The target is an archaeal HTH dtxR-type domain-containing protein.

Target sequence: MPTAKTEDYLEAMLELEQEKGYIRVKDIADKHGVSSPTVIEMLEKLDARGFIRYEKYGGISLMEKGKRIASEIKHMHELLTEFLRIIGIPQKTAQRDACKIEHHLSPETVEQLTRFVEFMKKNQSAEWLKDIKD

Starting minibinder sequence: SNIDRLVRALLGDPDEMDEALSILGLAAATLGHAAGHFDEYGRPIERFYDRLLARATPEQRRVARRHRRAYRRRVRRLRS

Backbone model:
Amino acid sequence: MPTAKTEDYLEAMLELEQEKGYIRVKDIADKHGVSSPTVIEMLEKLDARGFIRYEKYGGISLMEKGKRIASEIKHMHELLTEFLRIIGIPQKTAQRDACKIEHHLSPETVEQLTRFVEFMKKNQSAEWLKDIKD
Amino acid sequence: SNIDRLVRALLGDPDEMDEALSILGLAAATLGHAAGHFDEYGRPIERFYDRLLARATPEQRRVARRHRRAYRRRVRRLRS
């Protein structure tokens, strides 16, 4: 399985592709707070392992393997963030903690968190709408 | 607040309350342990239970207290 750092990079690339329609070294560097040469070194490793296609002037694209991993981590991040916000964890702490632990969730934990979030959504149909005005 | 919304949702669906509180306690304890933030998770969870118990019927209070104890036990085991 890929390392947590590898998963962070792939997740960032999926988000950039979804938001902008393209993936650029500079945008990845900005998201991670690192230099462009550092990003390029990681991109070469990810390319060599078949997670992405990386060409100097041809751009960056996610391969199927990379998309699958990135999508799973992105889903786990969103699930964790939503759960933590529901139970009252401050947004900044929730984002930080989600990033730290999203790589280590068991399928059983993911299933239970999903059921809880769905319960909250089902029970928010009528009464929650009145409270959203806040 | 999000805590107030959670309290209202649980009190409004008593048939699901037992399962929802079981999941909440397990997840909060496990995630607090993984993040290394037991106190930062513990404070909102205890506040949640205070507000839940203040508005619960006697039957709902029995369920809520059982799960609060289970949550506290799980946290103690994870911190030891």

All structures and effects on binding described here are computed predictions, not measurements.

Problem: What is the expected affinity change for the binder's E16V variant?

Solution: A decrease relative to the starting design, which remains the baseline. Glu16, in binder helix 2, rests against target Phe119. The valine variant cannot be placed reliably on the target, perhaps because a shorter side chain reaches this surface poorly.

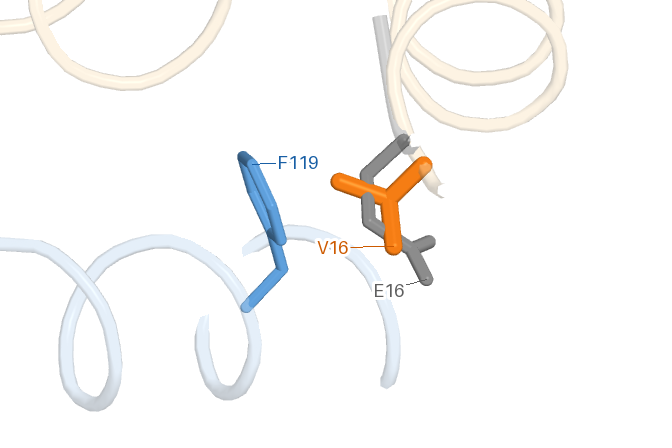
E16V beside target Phe119, with the old side chain in gray, the new one in orange and target residues in blue. In every panel, a dashed line is a polar contact in that particular model; a bond that most other predictions lack is treated as absent in the text.

Problem: Is H37Y predicted to be tolerated without loss of affinity?

Solution: No, predicted affinity falls. His37, in a binder loop, hydrogen-bonds to target Asp97. With tyrosine the binding geometry is uncertain; the longer side chain may not fit where histidine makes this bond.

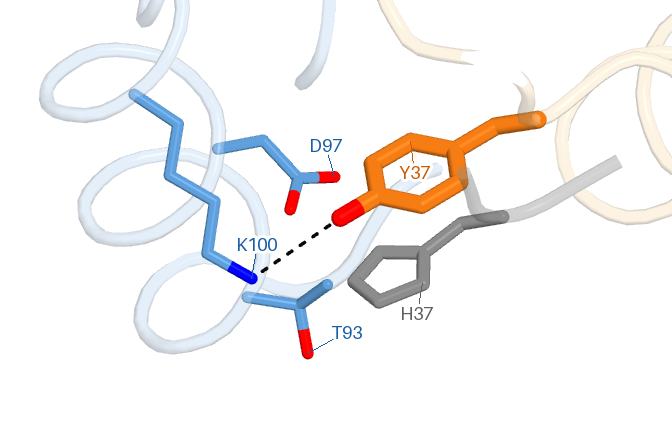
H37Y with target Thr93, Asp97 and Lys100.

Problem: Hypothetically, would D13A make the binder worse or better at binding the target?

Solution: Better, by prediction, and this design becomes the baseline. The binder's loop residue touches target Phe119 as either aspartate or alanine, while binder Glu16 gains a salt bridge to target Lys122. Removing a charge beside an aromatic ring plausibly helps, and may also ease repulsion of Glu16.

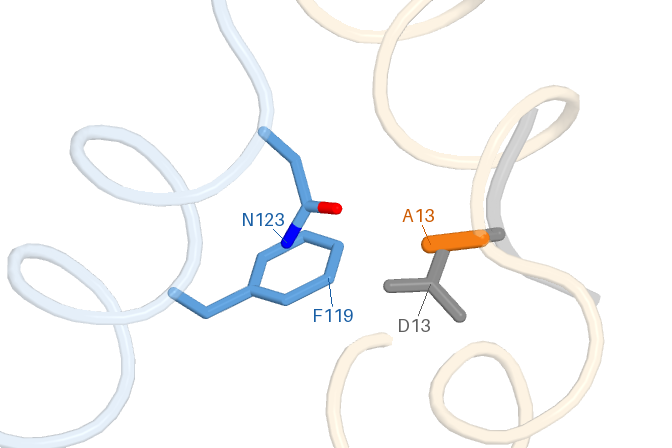
D13A with target Phe119 and Asn123.

Problem: After L24A, is the binder expected to bind more or less avidly?

Solution: Far less avidly, the prediction suggests. Leu24, in binder helix 2, nestles against target Ile87 and Phe116. The alanine variant yields no trustworthy complex, and a lone methyl group probably leaves a gap between these hydrophobic residues.

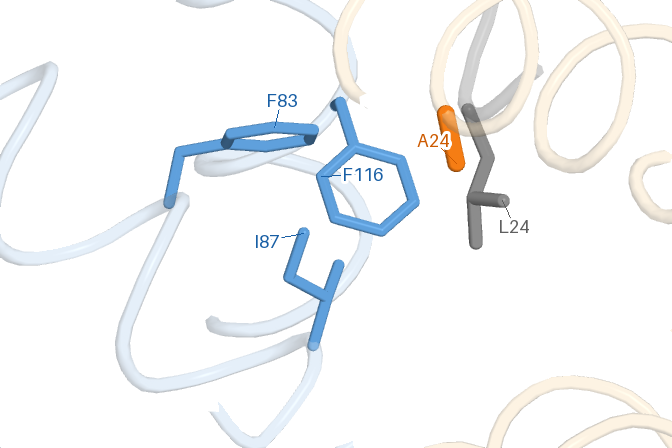
L24A with target Phe83, Ile87 and Phe116.

Problem: Is the I45F variant likely to gain or lose affinity?

Solution: It is predicted to lose a great deal. Ile45, in binder helix 3, lies against target Ile87. Phenylalanine's contacts cannot be established, but its large, rigid ring may be the wrong shape here despite being hydrophobic.

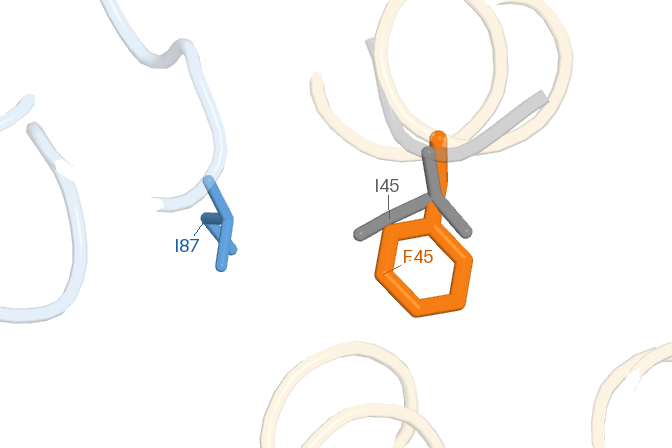
I45F beside target Ile87.

Problem: Does predicted binding go down after R5Y/A28M?

Solution: Yes, sharply. In binder helix 1, Tyr5 keeps arginine's contact with target Trp128 and adds Glu127, but gives up the salt bridge to Asp131. In helix 2, Met28 presses on target Phe83 and Ile87, which alanine only grazes. Binder Pro44 and Ile45 lose contact with target Gly88 and Ile87, respectively. Lost charge pairing, crowding or both could be responsible.

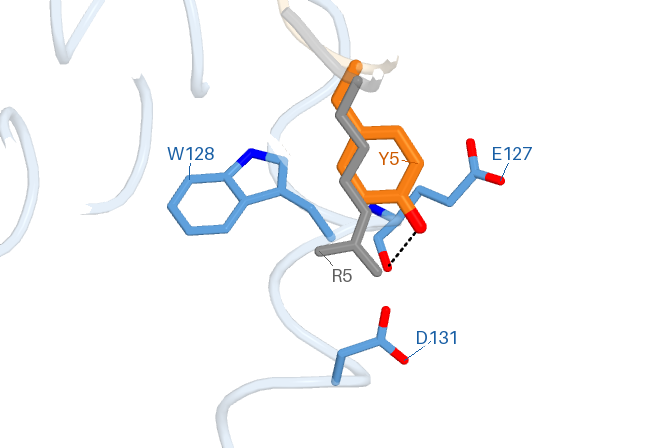
R5Y with target Glu127, Trp128 and Asp131.

Problem: What affinity change is expected for E40L?

Solution: A decrease. Glu40, in binder helix 3, only brushes target Ile89, and leucine merely skims Ile89 and Thr93. Meanwhile, binder Leu6 separates from target Ile86, and binder Pro44 from target Gly88. A hydrophobic side chain seems to gain little at this fringe position.

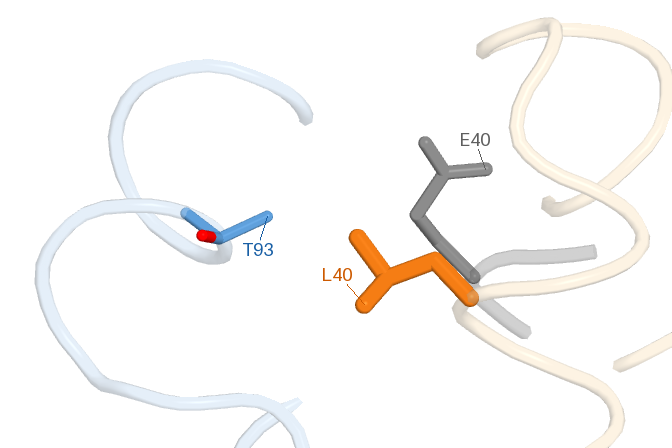
E40L beside target Thr93.

Problem: Is I23L/A34W tolerated without loss of predicted affinity?

Solution: Yes, it is about unchanged, and the baseline stays as it is. In binder helix 2, Leu23 meets target Gln112, Arg115 and Phe116 as isoleucine does, while Trp34 adds target His104 to alanine's contact with Ile101. Binder Leu26 and Ala27 gain contacts with target Gln112 and Leu113, but binder Leu24 and Pro44 lose theirs with target Ile87 and Gly88. The gains and losses may cancel.

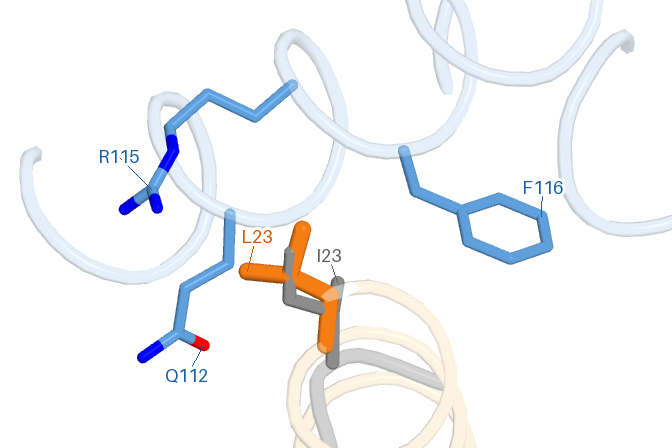
I23L with target Gln112, Arg115 and Phe116.

Problem: Would A13S/A27N make modelled binding worse or better?

Solution: Worse. In the binder's loop, Ser13 loses alanine's hold on target Phe119. In helix 2, Asn27 keeps target Phe83 and adds Leu113, putting a polar amide among hydrophobic residues. Binder Glu16 also lets go of target Phe119 and Lys122, and binder Ile23 of target Gln112. Both sites may prefer nonpolar side chains, although the two effects cannot be separated.

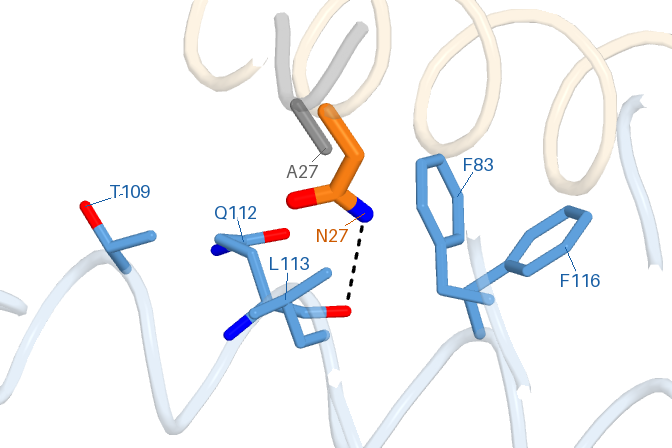
A27N with target Phe83, Thr109, Gln112, Leu113 and Phe116.

Problem: After R5H/Y41R, is binding predicted to be more or less avid?

Solution: Much less avid, it seems. In the baseline, binder Arg5 touches target Trp128 and pairs with Asp131. Tyr41, in binder helix 3, lies against target Leu84 and Ile89 and hydrogen-bonds to Asp97. The variant has no dependable modelled arrangement. Mostly neutral histidine may forfeit the salt bridge, and arginine may suit the hydrophobic patch poorly, but neither can be singled out.

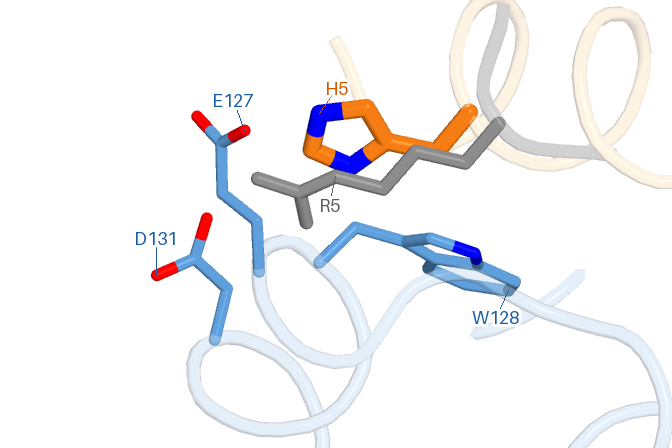
R5H with target Glu127, Trp128 and Asp131.

Problem: Does computed binding go down after L6F?

Solution: Yes, a long way. Leu6, in binder helix 1, fits against target Ile86 and Met120. How the variant sits on the target is unclear; the space may be too tight for an aromatic ring.

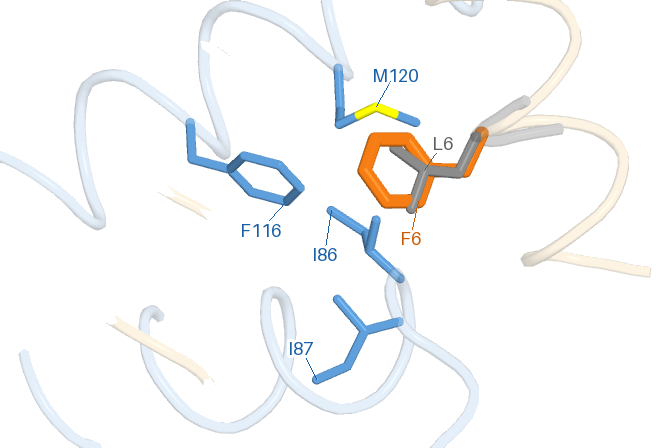
L6F with target Ile86, Ile87, Phe116 and Met120.

Problem: Is I3W likely to gain or lose affinity for the target?

Solution: A large loss is predicted. Ile3, in binder helix 1, makes only glancing contact with target Ile86, Ile87 and Gly88, and the tryptophan variant cannot be positioned with confidence. Such light contacts do not explain so large a drop, though the bulky indole might obstruct close approach.

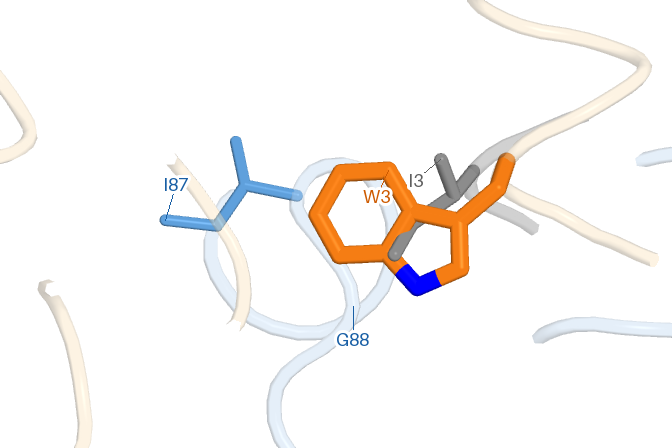
I3W with target Ile87 and Gly88.

Problem: What is the expected affinity change for Y41W?

Solution: A large decrease. Binder Tyr41 offers its ring to target Leu84 and Ile89 and a hydrogen bond to Asp97. Tryptophan's contacts are uncertain, but it is larger and lacks the hydroxyl. This site probably needs tyrosine's particular shape and polar tip, which also fits the R5H/Y41R result.

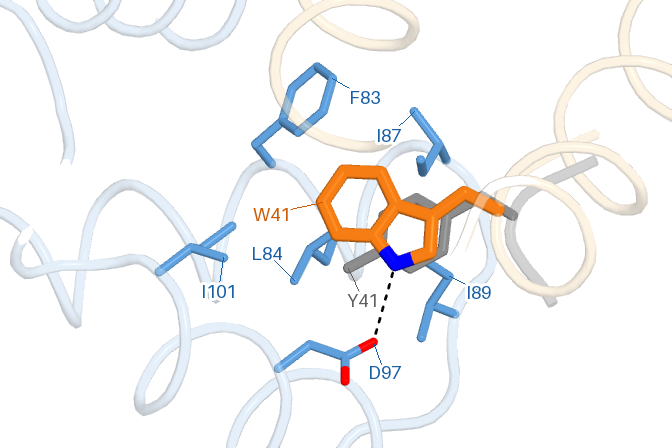
Y41W with target Phe83, Leu84, Ile87, Ile89, Asp97 and Ile101.

Problem: Is P44A expected to be tolerated without loss of affinity?

Solution: Yes, and predicted affinity even improves, so the baseline becomes D13A/P44A. Pro44, in binder helix 3, contacts target Gly88, whereas alanine just brushes Ile87 and Ile89. Binder Ile3 gains contact with target Ile87 as binder Leu24 loses it, and binder Leu26 reaches target Gln112. The benefit may be indirect, with a more regular helix letting the binder settle differently.

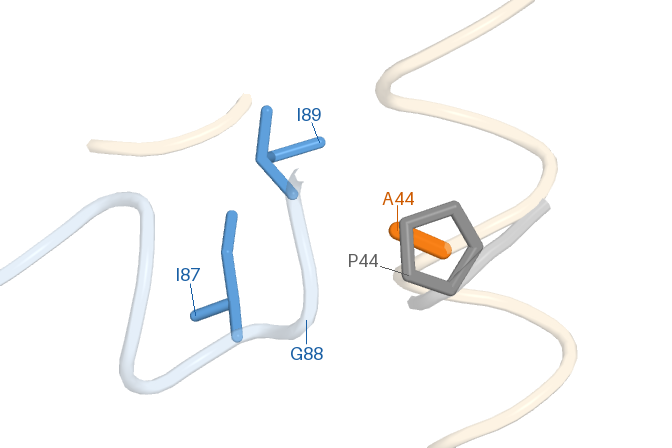
P44A with target Ile87, Gly88 and Ile89.

Problem: Hypothetically, would A9N make binding worse or better?

Solution: Worse, by prediction. Ala9, in binder helix 1, sits against target Phe119, Met120 and Asn123. Asparagine keeps the latter two but loses Phe119, and binder Ile3 slips off target Ile87. A small nonpolar side chain appears to suit this spot better than an amide.

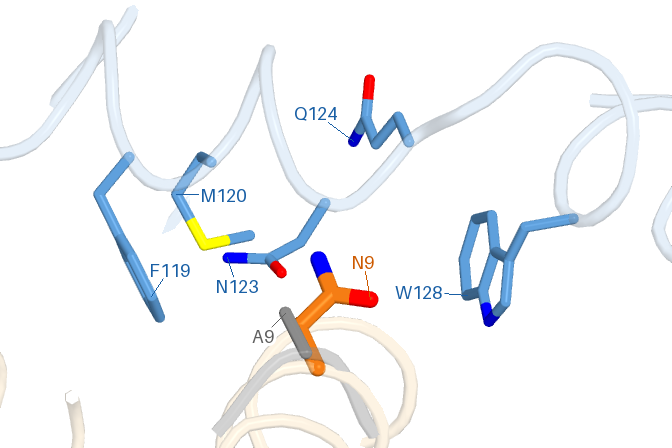
A9N with target Phe119, Met120, Asn123, Gln124 and Trp128.

Problem: After E16D, does the modelled binder bind more or less avidly?

Solution: Less avidly, it seems. Binder Asp16 still touches target Phe119 but lacks glutamate's salt bridge to Lys122. Binder Leu24 trades target Phe83 for Ile87, which binder Ile3 releases. Since the charge is unchanged and valine also fares worse here, side-chain length probably matters.

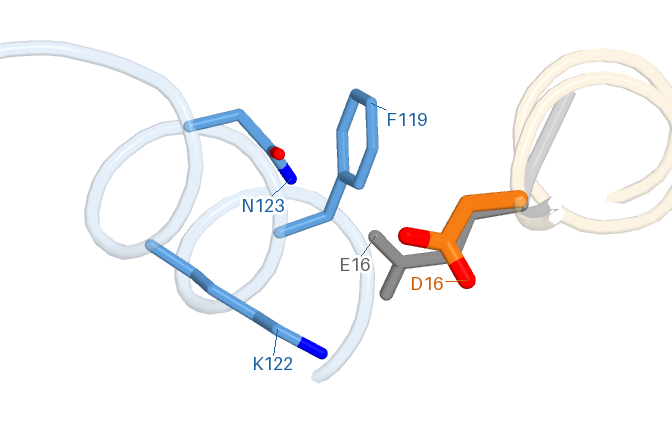
E16D with target Phe119, Lys122 and Asn123.

Problem: Does predicted binding go down after L26S/A34L?

Solution: No, it goes up, and both substitutions join the baseline. In binder helix 2, Ser26 hydrogen-bonds to target Gln112, which leucine simply leans on. Leu34 contacts target Ile101 as alanine does, perhaps covering it more fully. Either substitution or both may outweigh the loss of a hydrogen bond between binder Glu40 and target Thr93.

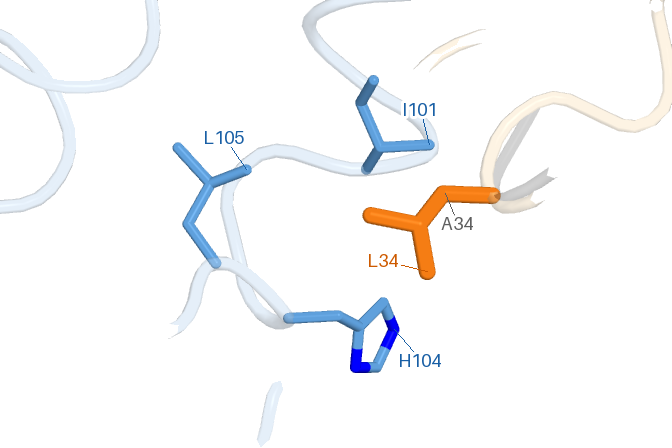
A34L with target Ile101, His104 and Leu105.

The best design overall is D13A/L26S/A34L/P44A, which has a confidently modelled interface and is predicted to bind far better than the start.

Its sequence: SNIDRLVRALLGAPDEMDEALSILGSAAATLGHLAGHFDEYGRAIERFYDRLLARATPEQRRVARRHRRAYRRRVRRLRS

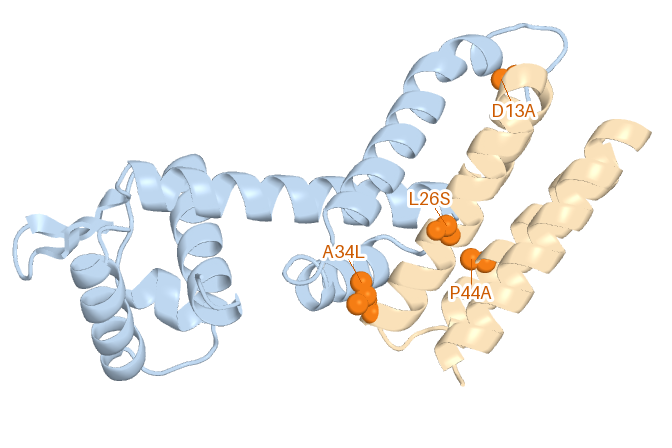
The whole final complex, with the target in pale blue, the binder in pale orange and side chains that differ from the start as orange spheres.

The predictions favor a closely fitted hydrophobic core. Binder Leu6, Leu24 and Ile45 cover target Phe83, Ile86, Ile87 and Phe116, and appear to need aliphatic side chains of their present size. Binder Leu31, never varied, extends this core to target Leu80, Ile101 and Leu113. Beside target Phe119, small nonpolar residues are preferred at binder positions 9 and 13, and in helix 3 alanine is preferred to proline at position 44.

They also favor polar groups of suitable reach: binder Tyr41 and His37 for target Asp97, and binder Glu16 for target Lys122. Binder Ser26 and Leu34, facing target Gln112 and Ile101, are supported only as a pair.

By these predictions, a binder should avoid aromatic bulk at positions 3, 6 and 45, shorter side chains at 16 and 24, an amide at 9, leucine at 40, tyrosine at 37, and giving up the tyrosine at 41.